# Reading a Designed Interface, Change by Change

The target is a DUF1832 domain-containing protein from Bacillaceae.

Target sequence: MGNKKLSLSGTGKEILDQLCDQIDIDRPLGINLAIAKGISKANGPISNDFKDNKPKWTIPENVIKGNQFLLYKHLIIQELSKPLDDDTIQEYLLVFIESGLRIIKAEIDDLTSMEDYQLTILN

Starting binder sequence: SNEEIFSLFEQQYEEAVEVFRNGGGESAIEAWINLVILEILYEKFLRRVREREEEEEEEEEEEEEEQ

Modelled complex:
């Protein structure tokens, strides 16, 4: 079979669309921001189940550029302290997208103004 | 290797800064978010590098004490 598909949960897609609309960025950039947040907050092995009853959304190919993928791969291997093939890295990327979006959602829910989020997203 | 990761950060940072300086054709917020992504990841990377250095120092001290 061909390329590995990354299917974002319905809840994850709702958060992504909320983020992209509120800070005026496109979906590819929103996904990469979520990956960064997920990796930043990771502490060792991660195993999460993000299933829900909502329709899933397949993340388009090329959302993650080749040099970004290589960077994420190195950082994920560093975090997990073991060798991983590219298919497994893609599975972890989905986990970090899902966890990162939920971190972002919590940050947004704590704010009284979206203008504050643009200033505090680094935190 | 850490050298390879540093090189990847340098390359992507240079690209992001160039886009930002050219006025980011689509929006200033998107140019800024690209820099934010790199800063978040770089801080995480440096934190893990420091932790490994501390672990190696502790192992060397334990070996010296066991002699």
């Amino acid at each position: 079979m061909g390329n590995k598909k990354l299917s974002l949960s319905g809840t994850g897609k709702e958060i992504l669309d909320q983020l992209c609309d509120q800070i005026d960025i496109d979906r590819p950039l929103g996904i990469n921001l979520a990956i960064a947040k997920g990796i930043s907050k990771a502490n060792g092995p991660i195993s999460n189940d993000f299933k829900d009853n909502k329709p899933k959304w397949t993340i388009p190919e090329n959302v993650i550029k080749g040099n970004q993928f290589l960077l994420y791969k190195h950082l994920i291997i560093q975090e997990l302290s073991k060798p991983l093939d590219d298919d497994t890295i893609q599975e972890y990327l989905l986990v970090f997208i899902e966890s990162g979006l939920r971190i972002i959602k919590a940050e947004i829910d704590d704010l009284t103004s979206m203008e504050d989020y643009q200033l505090t997203i680094l935190n | 290797s850490n050298e390879e990761i540093f090189s990847l950060f340098e390359q992507q940072y240079e690209e992001a800064v160039e886009v930002f300086r050219n006025g980011g054709g689509e929006s200033a917020i998107e140019a800024w978010i690209n820099l934010v992504i790199l800063e978040i990841l770089y801080e995480k990377f440096l934190r893990r590098v420091r932790e490994r250095e501390e672990e190696e120092e502790e192992e060397e001290e334990e070996e010296e004490e066991e002699q």

Every structure here is a computed prediction, and each verdict on binding comes from computationally scoring the interface in that predicted structure; nothing was measured.

## 1. E30D and V36I

Both changes fell on the binder's second helix. E30 lay against the target's I25 and L29 and hydrogen-bonded to the backbone of D26, although its negative charge sat close to D26's own. V36 packed against the target's I121 and L122.

Here's the takeaway for E30D with V36I: predicted binding held steady. D30 kept only L29, while I36 kept both of V36's partners. The binder's E4 also lost its packing on target H74. Isoleucine is only slightly larger than valine and just as greasy, which probably explains why that site was undisturbed. The baseline stayed as it was.

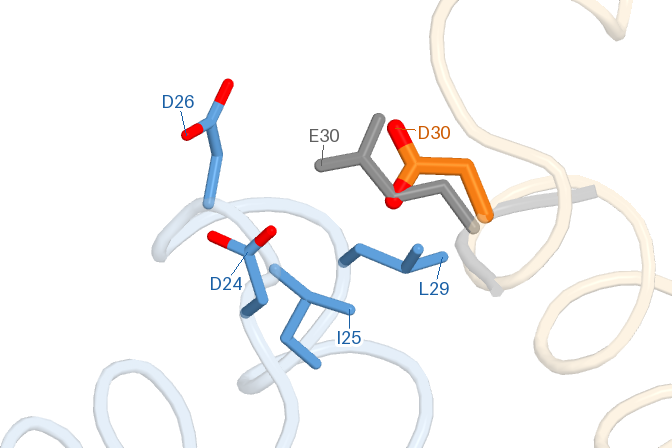
E30D beside target residues I25, D26 and L29, with the old side chain in gray, the new one in orange and the target's residues in blue. Here and below, any dashes link polar atoms that lie close in one sampled model; a bond that most other predictions lack is treated as absent in the text.

## 2. E30P and I33A

This candidate returned to E30, with the same contacts as before, and added a change at I33, one helical turn further along. I33 packed on the target's I23 and L29.

Following E30P and I33A, the binder was predicted to bind the target more weakly. P30 touched only L29 and lost the hydrogen bond to the D26 backbone. A33 also kept L29 but let go of I23. A likely reason is lost greasy surface, since alanine is much smaller than isoleucine, but proline is also a poor fit within a helix, and the pair can't be separated. Neither change was carried forward.

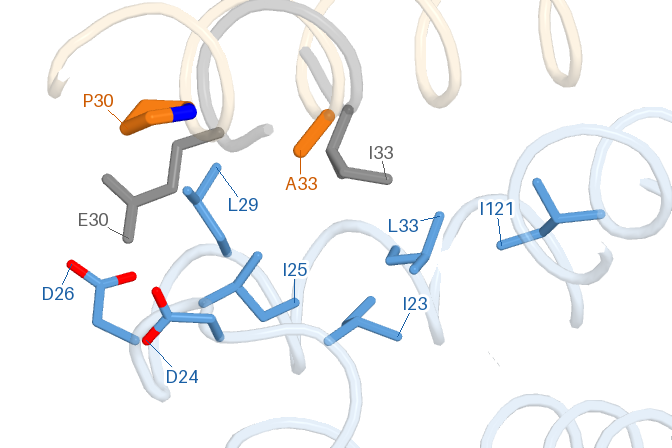
E30P and I33A, drawn with target residues I23, I25, D26 and L29.

## 3. I29D and R48K

I29, near the start of helix 2, packed on the target's D24, I25 and Q118. R48, near the other end of the interface, hydrogen-bonded to the backbone of A42, packed on Q78 and formed a salt bridge with E79.

Given I29D and R48K, the binder would likely bind the target no differently. K48 kept Q78 and the salt bridge, losing only the hydrogen bond to A42, as might be expected when one positive side chain replaces another. D29 had no steady contact at all, and its neighbor E30 lost its hold on I25 and D26. The contacts don't explain why that cost so little. The baseline was unchanged.

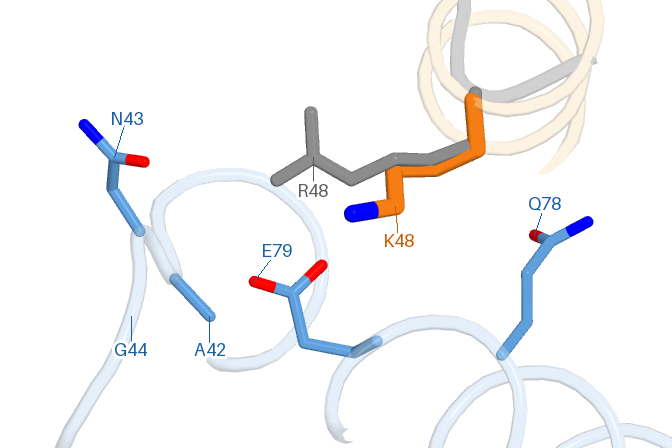
R48K near target residues A42, Q78 and E79.

## 4. S1K and N34D

S1, in the loop at the binder's start, touched nothing on the target steadily. N34, on helix 2, only grazed the target's L29.

Where S1K and N34D were made, the predicted affinity was preserved. K1 found no steady partner, and D34 grazed L29 just as N34 had. The likely reason is simple: neither position had much contact to lose. The baseline carried on without them.

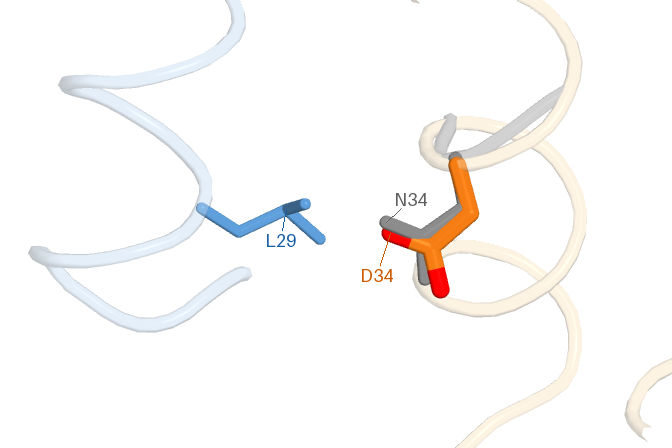
N34D and its one drawn neighbor, target residue L29.

## 5. L8F and E15A

L8, on the first helix, packed on the target's L70 and L71. E15, two turns further along, had only a light contact with N67.

Grafting L8F and E15A onto the baseline was predicted to loosen its grip on the target. F8 kept L71 but traded L70 for N67, and A15 touched nothing steadily. Nearby, Q12 lost its hydrogen bond to the N67 backbone, and E4 lost its packing on H74. Phenylalanine is bulkier than leucine, so it may have crowded its neighbors, though E15A could have contributed. Both changes were dropped.

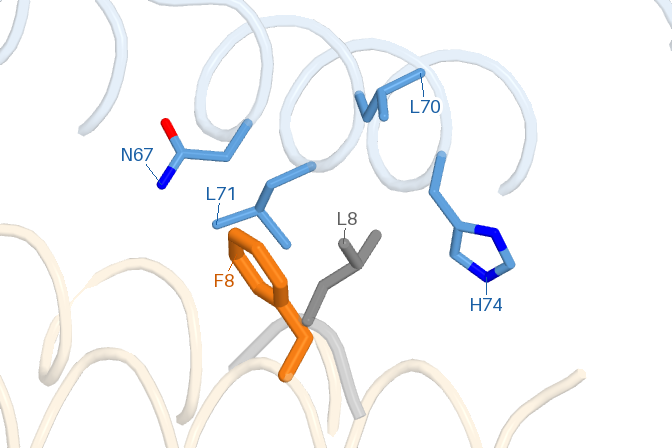
L8F, shown with target residues N67, L70 and L71.

## 6. L8A and R48Y

The same leucine was now cut down rather than enlarged. L8 still had L70 and L71 as its partners, and R48 still had the A42 backbone, Q78 and E79.

Honestly, the L8A and R48Y mutant looked like a wash in the predictions. A8 only brushed L70 and L71. Y48 gave up the A42 hydrogen bond and the salt bridge, but packed on L75, Q78 and E79 and hydrogen-bonded to E79. Tyrosine is both aromatic and polar, so its new contacts may have offset the surface lost at position 8. That remains an inference, because the changes came together. The baseline stayed put.

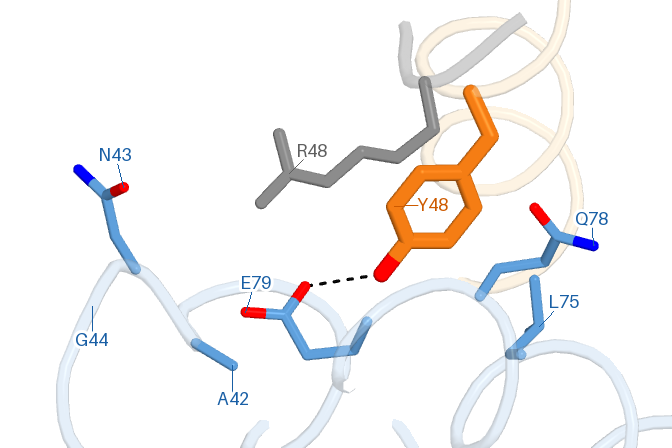
R48Y among target residues L75, Q78 and E79.

## 7. N34V and K44T

N34 offered only its light touch on L29. K44 was far busier: it hydrogen-bonded to the backbone of the target's I39, S40 and A42, packed on S40 and formed a salt bridge with E79.

Here's the takeaway for N34V with K44T: predicted binding deteriorated. V34 still grazed L29. T44 kept only S40, through packing and a hydrogen bond. Threonine is short and uncharged, so it could not replace the salt bridge to E79, which is the likeliest reason for the loss, although N34V was not tested apart from it. The baseline kept both original residues.

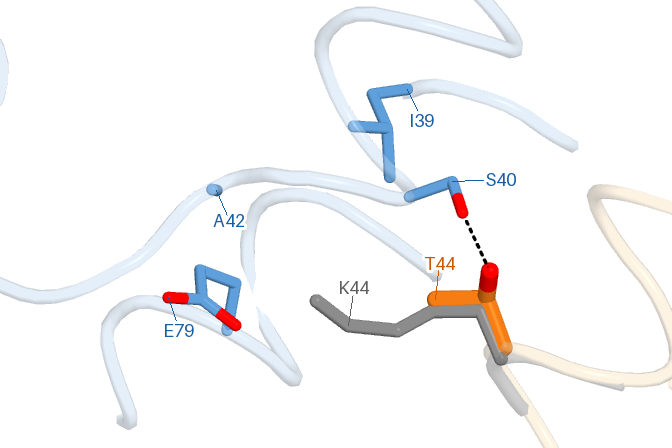
K44T beside target residues I39, S40, A42 and E79.

## 8. I40V and L41Q

These neighbors sat mid-helix. I40 packed on the target's A36 and K37, and L41 on A36, I39, Y72 and L75.

Following I40V and L41Q, the binder was predicted to bind the target far more weakly. The model no longer settled on a trustworthy placement, so no new contacts can be read. The likelier culprit is L41Q, which puts a polar side chain where a greasy one had four partners; I40V is a much milder swap. Neither was kept.

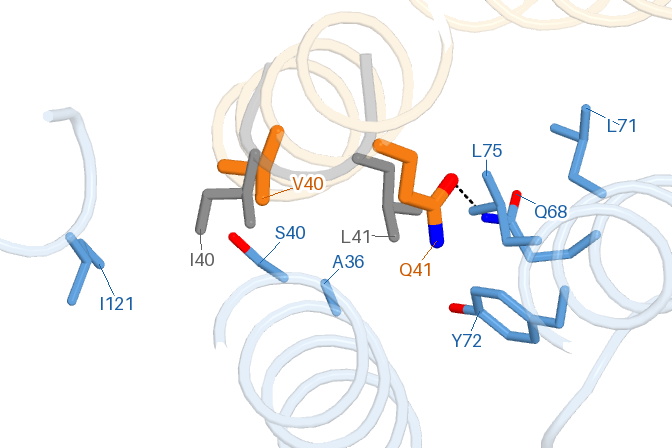
I40V and L41Q, with target residues A36, Y72 and L75 among those drawn.

## 9. E4F and I5T

Both changes were near the start of helix 1. E4 hydrogen-bonded to the target's H74 and packed against it, and I5 packed on H74 too.

Given E4F and I5T, the binder would likely bind the target better. F4 packed on both L70 and H74, while T5 had only light contact with L71, H74 and L75. Phenylalanine's large, greasy aromatic ring probably suits this patch better than a charged glutamate, but the pair was tested only together. Elsewhere, K44 now packed on I39. Both changes were carried forward, so the baseline now had F4 and T5.

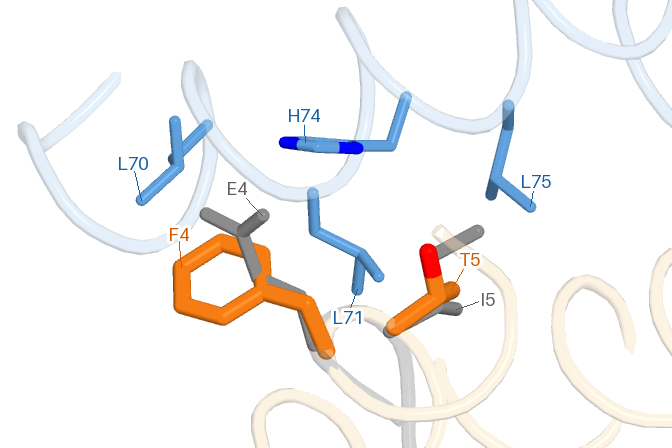
E4F and I5T near target residues L70, L71, H74 and L75.

## 10. L41V and F45I

On the new baseline, L41 still packed on A36, I39, Y72 and L75. F45, one turn further along helix 2, packed on the target's L75 and Q78.

Where L41V and F45I were made, the predicted affinity fell steeply. V41 reached only L71 and L75, and I45 only L75. The binder's F9 lost its packing on L71 and L75, which new hydrogen bonds from N2 and T5 to Q78 evidently didn't repay. Both replacements are smaller than the originals, so lost greasy surface is the probable cause. F4 and T5 remained the only changes in the baseline.

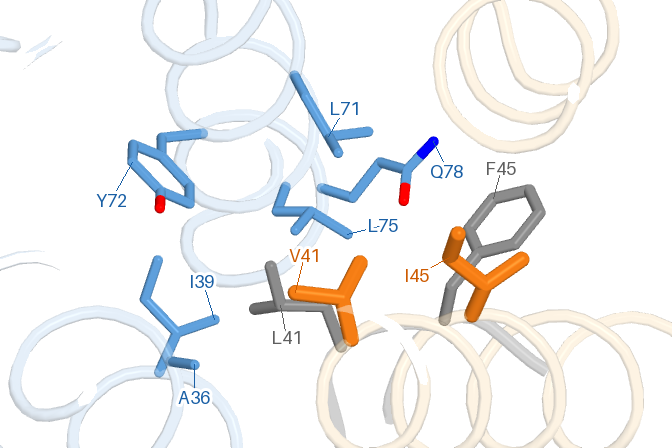
L41V and F45I, drawn with target residues A36, I39, Y72, L75 and Q78.

## 11. F4L and F45L

Here two phenylalanines became leucines. F4 packed on the target's L70 and H74, and F45 on L75 and Q78.

Grafting F4L and F45L onto the baseline was predicted to loosen its grip on the target. L4 kept H74 but lost L70, and L45 kept L75 but lost Q78. F9 again lost both of its leucine partners. Leucine is greasy but smaller than phenylalanine and not aromatic, which may be why it fell short, though the share owed to each site is unknown. The baseline kept both phenylalanines.

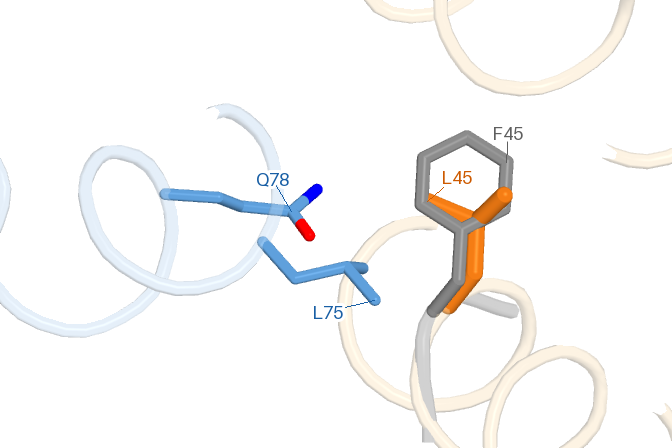
F45L beside target residues L75 and Q78.

## 12. E30D and K44L

E30D came back, this time with a change at K44. E30 now packed on I25 and L29, with D26's like charge nearby. K44 held the backbone of I39, S40 and A42, packed on I39 and S40, and paired with E79.

Honestly, the E30D and K44L mutant looked like a step backward in the predictions. D30 again kept only L29. L44 packed on I39, S40 and E79 but lost every hydrogen bond and the salt bridge. Leucine has no charge to offer E79, a plausible reason for the decline, though E30D may have played a part. Neither change was adopted.

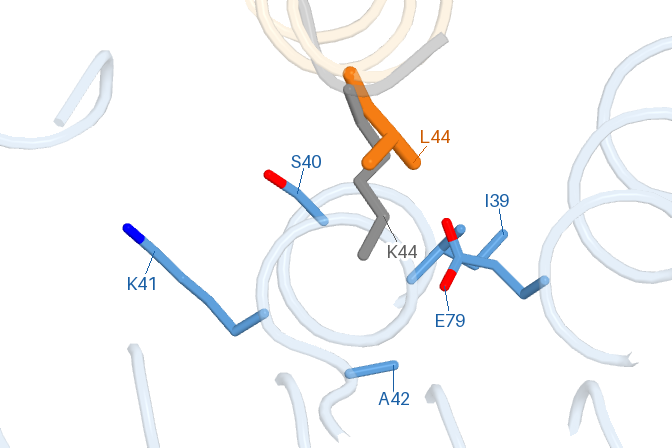
K44L with target residues I39, S40, A42 and E79.

## 13. V36P and I37D

V36 packed on the target's I121 and L122, and its neighbor I37 on N32 and L33.

Here's the takeaway for V36P with I37D: predicted binding deteriorated sharply. The model gave no reliable placement, so the new side chains have no contacts to report. Proline tends to break a helix, and aspartate brings a charge to a spot where a greasy residue had packed; either could account for the fall. The baseline was left alone.

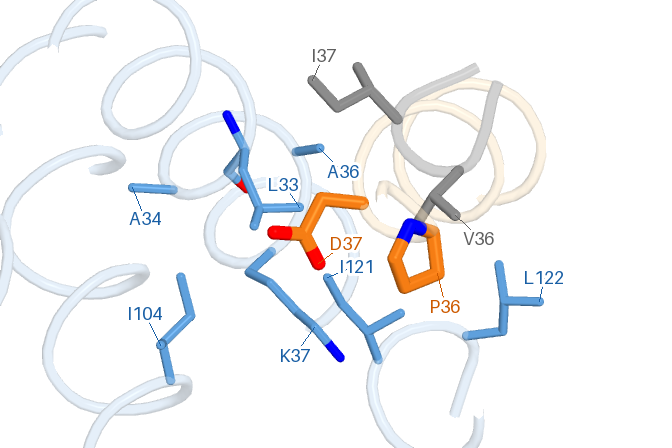
V36P and I37D laid onto the earlier design's pose, near target residues L33, I121 and L122.

## 14. K44M and R48N

This candidate changed both residues that paired with the target's E79. K44 also held the backbone of I39, S40 and A42 and packed on I39 and S40. R48 also held the A42 backbone and packed on Q78.

Following K44M and R48N, the binder was predicted to bind the target far more weakly. M44 packed on I39, S40 and L75, and N48 packed on and hydrogen-bonded to Q78. Neither replacement carries a positive charge, so E79 lost both of its salt bridges, the probable main cost. Lysine and arginine stayed in the baseline.

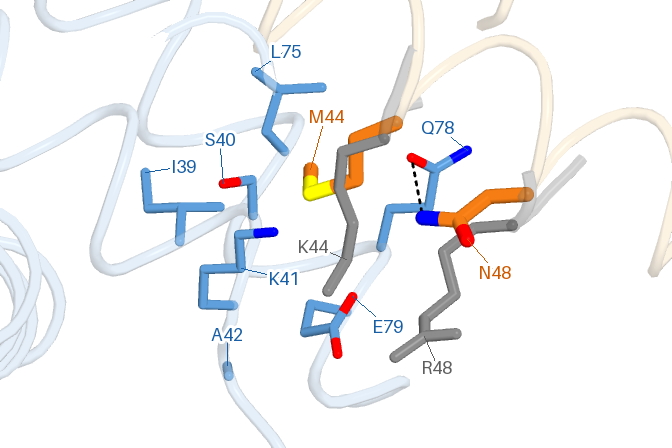
K44M and R48N around target residues I39, S40, Q78 and E79.

## 15. F9D and K44R

F9, on helix 1, packed on the target's L71 and L75. K44 had the same backbone hydrogen bonds, packing and salt bridge as before.

Given F9D and K44R, the binder would likely bind the target much worse. Once more the predicted complex was too uncertain to show what the new residues touched. F9D is the easier change to suspect, because it sets a negative charge against two leucines, whereas K44R keeps the positive charge. Still, nothing here isolates them. Both were set aside.

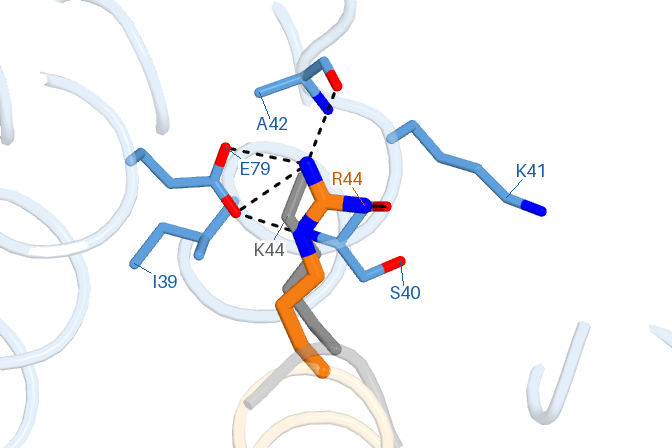
K44R, shown with target residues I39, S40, A42 and E79.

## 16. L8E and I33R

Each helix received a charge. L8 packed on the target's L70 and L71, and I33 on L29.

Where L8E and I33R were made, the predicted affinity fell a long way. The modelled complex again lacked a dependable arrangement, leaving no contacts to compare. The likely reason is that charged side chains are poorly suited to surfaces where greasy ones had packed, though which did more harm is unknown. The baseline remained the design with F4 and T5.

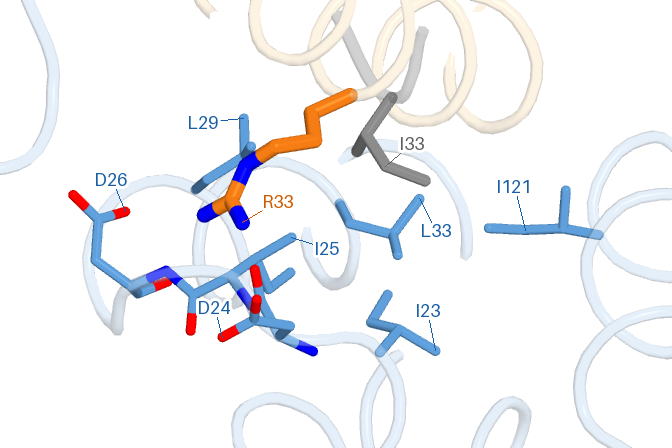
I33R laid onto the earlier design's pose, with target residues I23, I25, D26 and L29.

## 17. E30D and E39T

E30D appeared a third time, now with a change at E39. E30 packed on I25 and L29, close to the like charge of D26. E39 made only light contact with the target's L122.

Grafting E30D and E39T onto the baseline was predicted to improve its grip on the target. D30 kept L29 alone, as before, while T39 packed properly on L122. Threonine removes a charge beside a greasy leucine, which may be what helped; E30D had brought no gain in its earlier pairings, but E39T was never tried without it. Both changes were carried forward, joining F4 and T5.

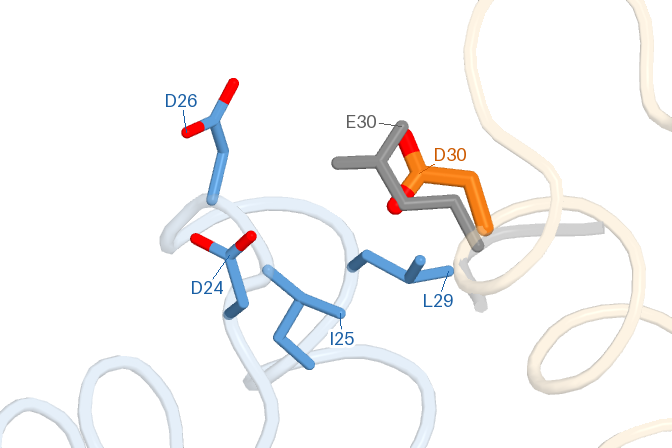
E30D and target residues I25, D26 and L29.

## 18. Q12M and E43R

Q12, on helix 1, packed on the target's N67 and hydrogen-bonded to its backbone. E43, on helix 2, had no steady contact.

Honestly, the Q12M and E43R mutant looked like a wash in the predictions. M12 lost the hydrogen bond but packed on N67, Q68 and L71, and R43 hydrogen-bonded to the backbone of L122. Methionine's greasy side chain may have made up in packing what it gave away in polarity. K44, meanwhile, lost its packing on I39. The baseline did not change.

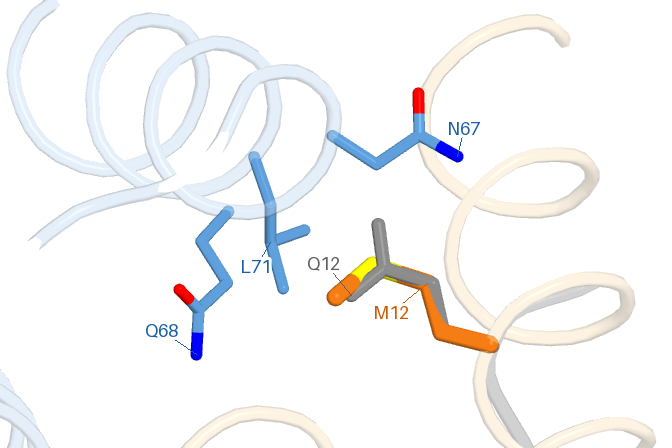
Q12M against target residues N67, Q68 and L71.

## 19. Q12Y and F45W

Q12 again began with its packing and hydrogen bond at N67, and F45 with L75 and Q78.

Here's the takeaway for Q12Y with F45W: predicted binding deteriorated badly. Y12 packed on Q68 and L71 but left N67, and W45 kept L75 but lost Q78. F4 also lost L70, and I40 lost L122. Both new side chains are larger than the old ones, so crowding is a reasonable guess, but the two effects can't be told apart. Neither change was kept.

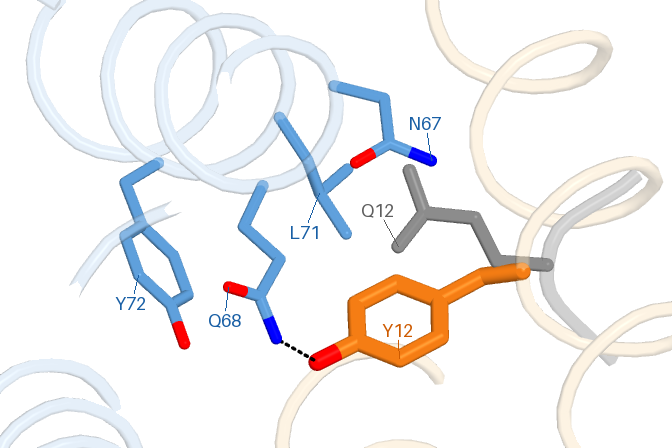
Q12Y near target residues N67, Q68 and L71.

## The design that came out ahead

The best predicted binder was the baseline from the seventeenth trial, which differs from the start by E4F, I5T, E30D and E39T. It was predicted to bind better than the starting design, with a confidently modelled interface.

Final binder sequence: SNEFTFSLFEQQYEEAVEVFRNGGGESAIDAWINLVILTILYEKFLRRVREREEEEEEEEEEEEEEQ

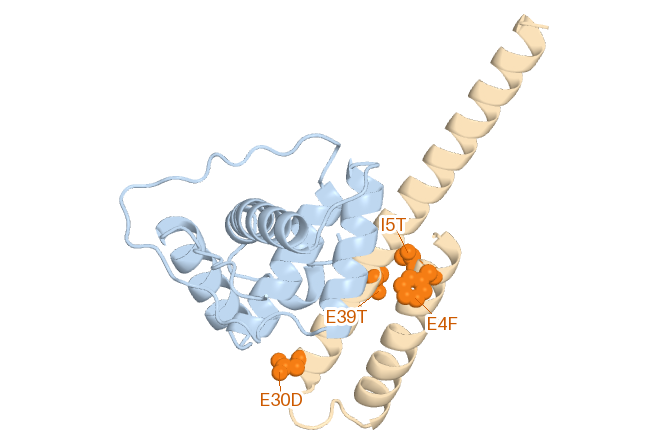
The whole final complex, with the target in pale blue, the binder in pale orange and the side chains that differ from the start as orange spheres.

## What this target wants from a binder

The predictions favor a two-helix binder that sets greasy side chains against the target's greasy patches and frames them with a few well-placed polar ones.

On helix 1, an aromatic residue at position 4 looks best, packing on the target's L70 and H74. Positions 8 and 9 face L70, L71 and L75. Both fared badly in pairs that introduced an acid, although alanine at position 8 was tolerated alongside R48Y. Position 12 accepted glutamine or methionine, while tyrosine appeared only in a pair that failed.

On helix 2, L41 is the clearest greasy anchor: both pairs that replaced it, with glutamine or valine, fell far behind. F45 seems to need its own size and shape, since pairs with isoleucine, leucine or tryptophan there all lost ground, and all three lost contact with Q78. Positions 33, 36 and 37 favor greasy residues too; isoleucine was as good as valine at 36. Position 39 appears to prefer threonine to glutamate beside L122, though that rests on one pair.

K44 is the main polar anchor, reaching the backbone of I39, S40 and A42 as well as E79. All four replacements came in pairs that did worse, even arginine, though that one arrived with F9D. Position 48 is more forgiving: lysine and tyrosine held level in their pairs, and both kept contact with E79, which asparagine did not.

The things to avoid, then, are charges facing the target's leucines and isoleucines, proline within the second helix, and the loss of positive charge near E79. One result urges caution: I29D put an acid where isoleucine had packed, yet its pair held level. Because every candidate carried two changes, these lessons are best treated as leads to be tested one change at a time.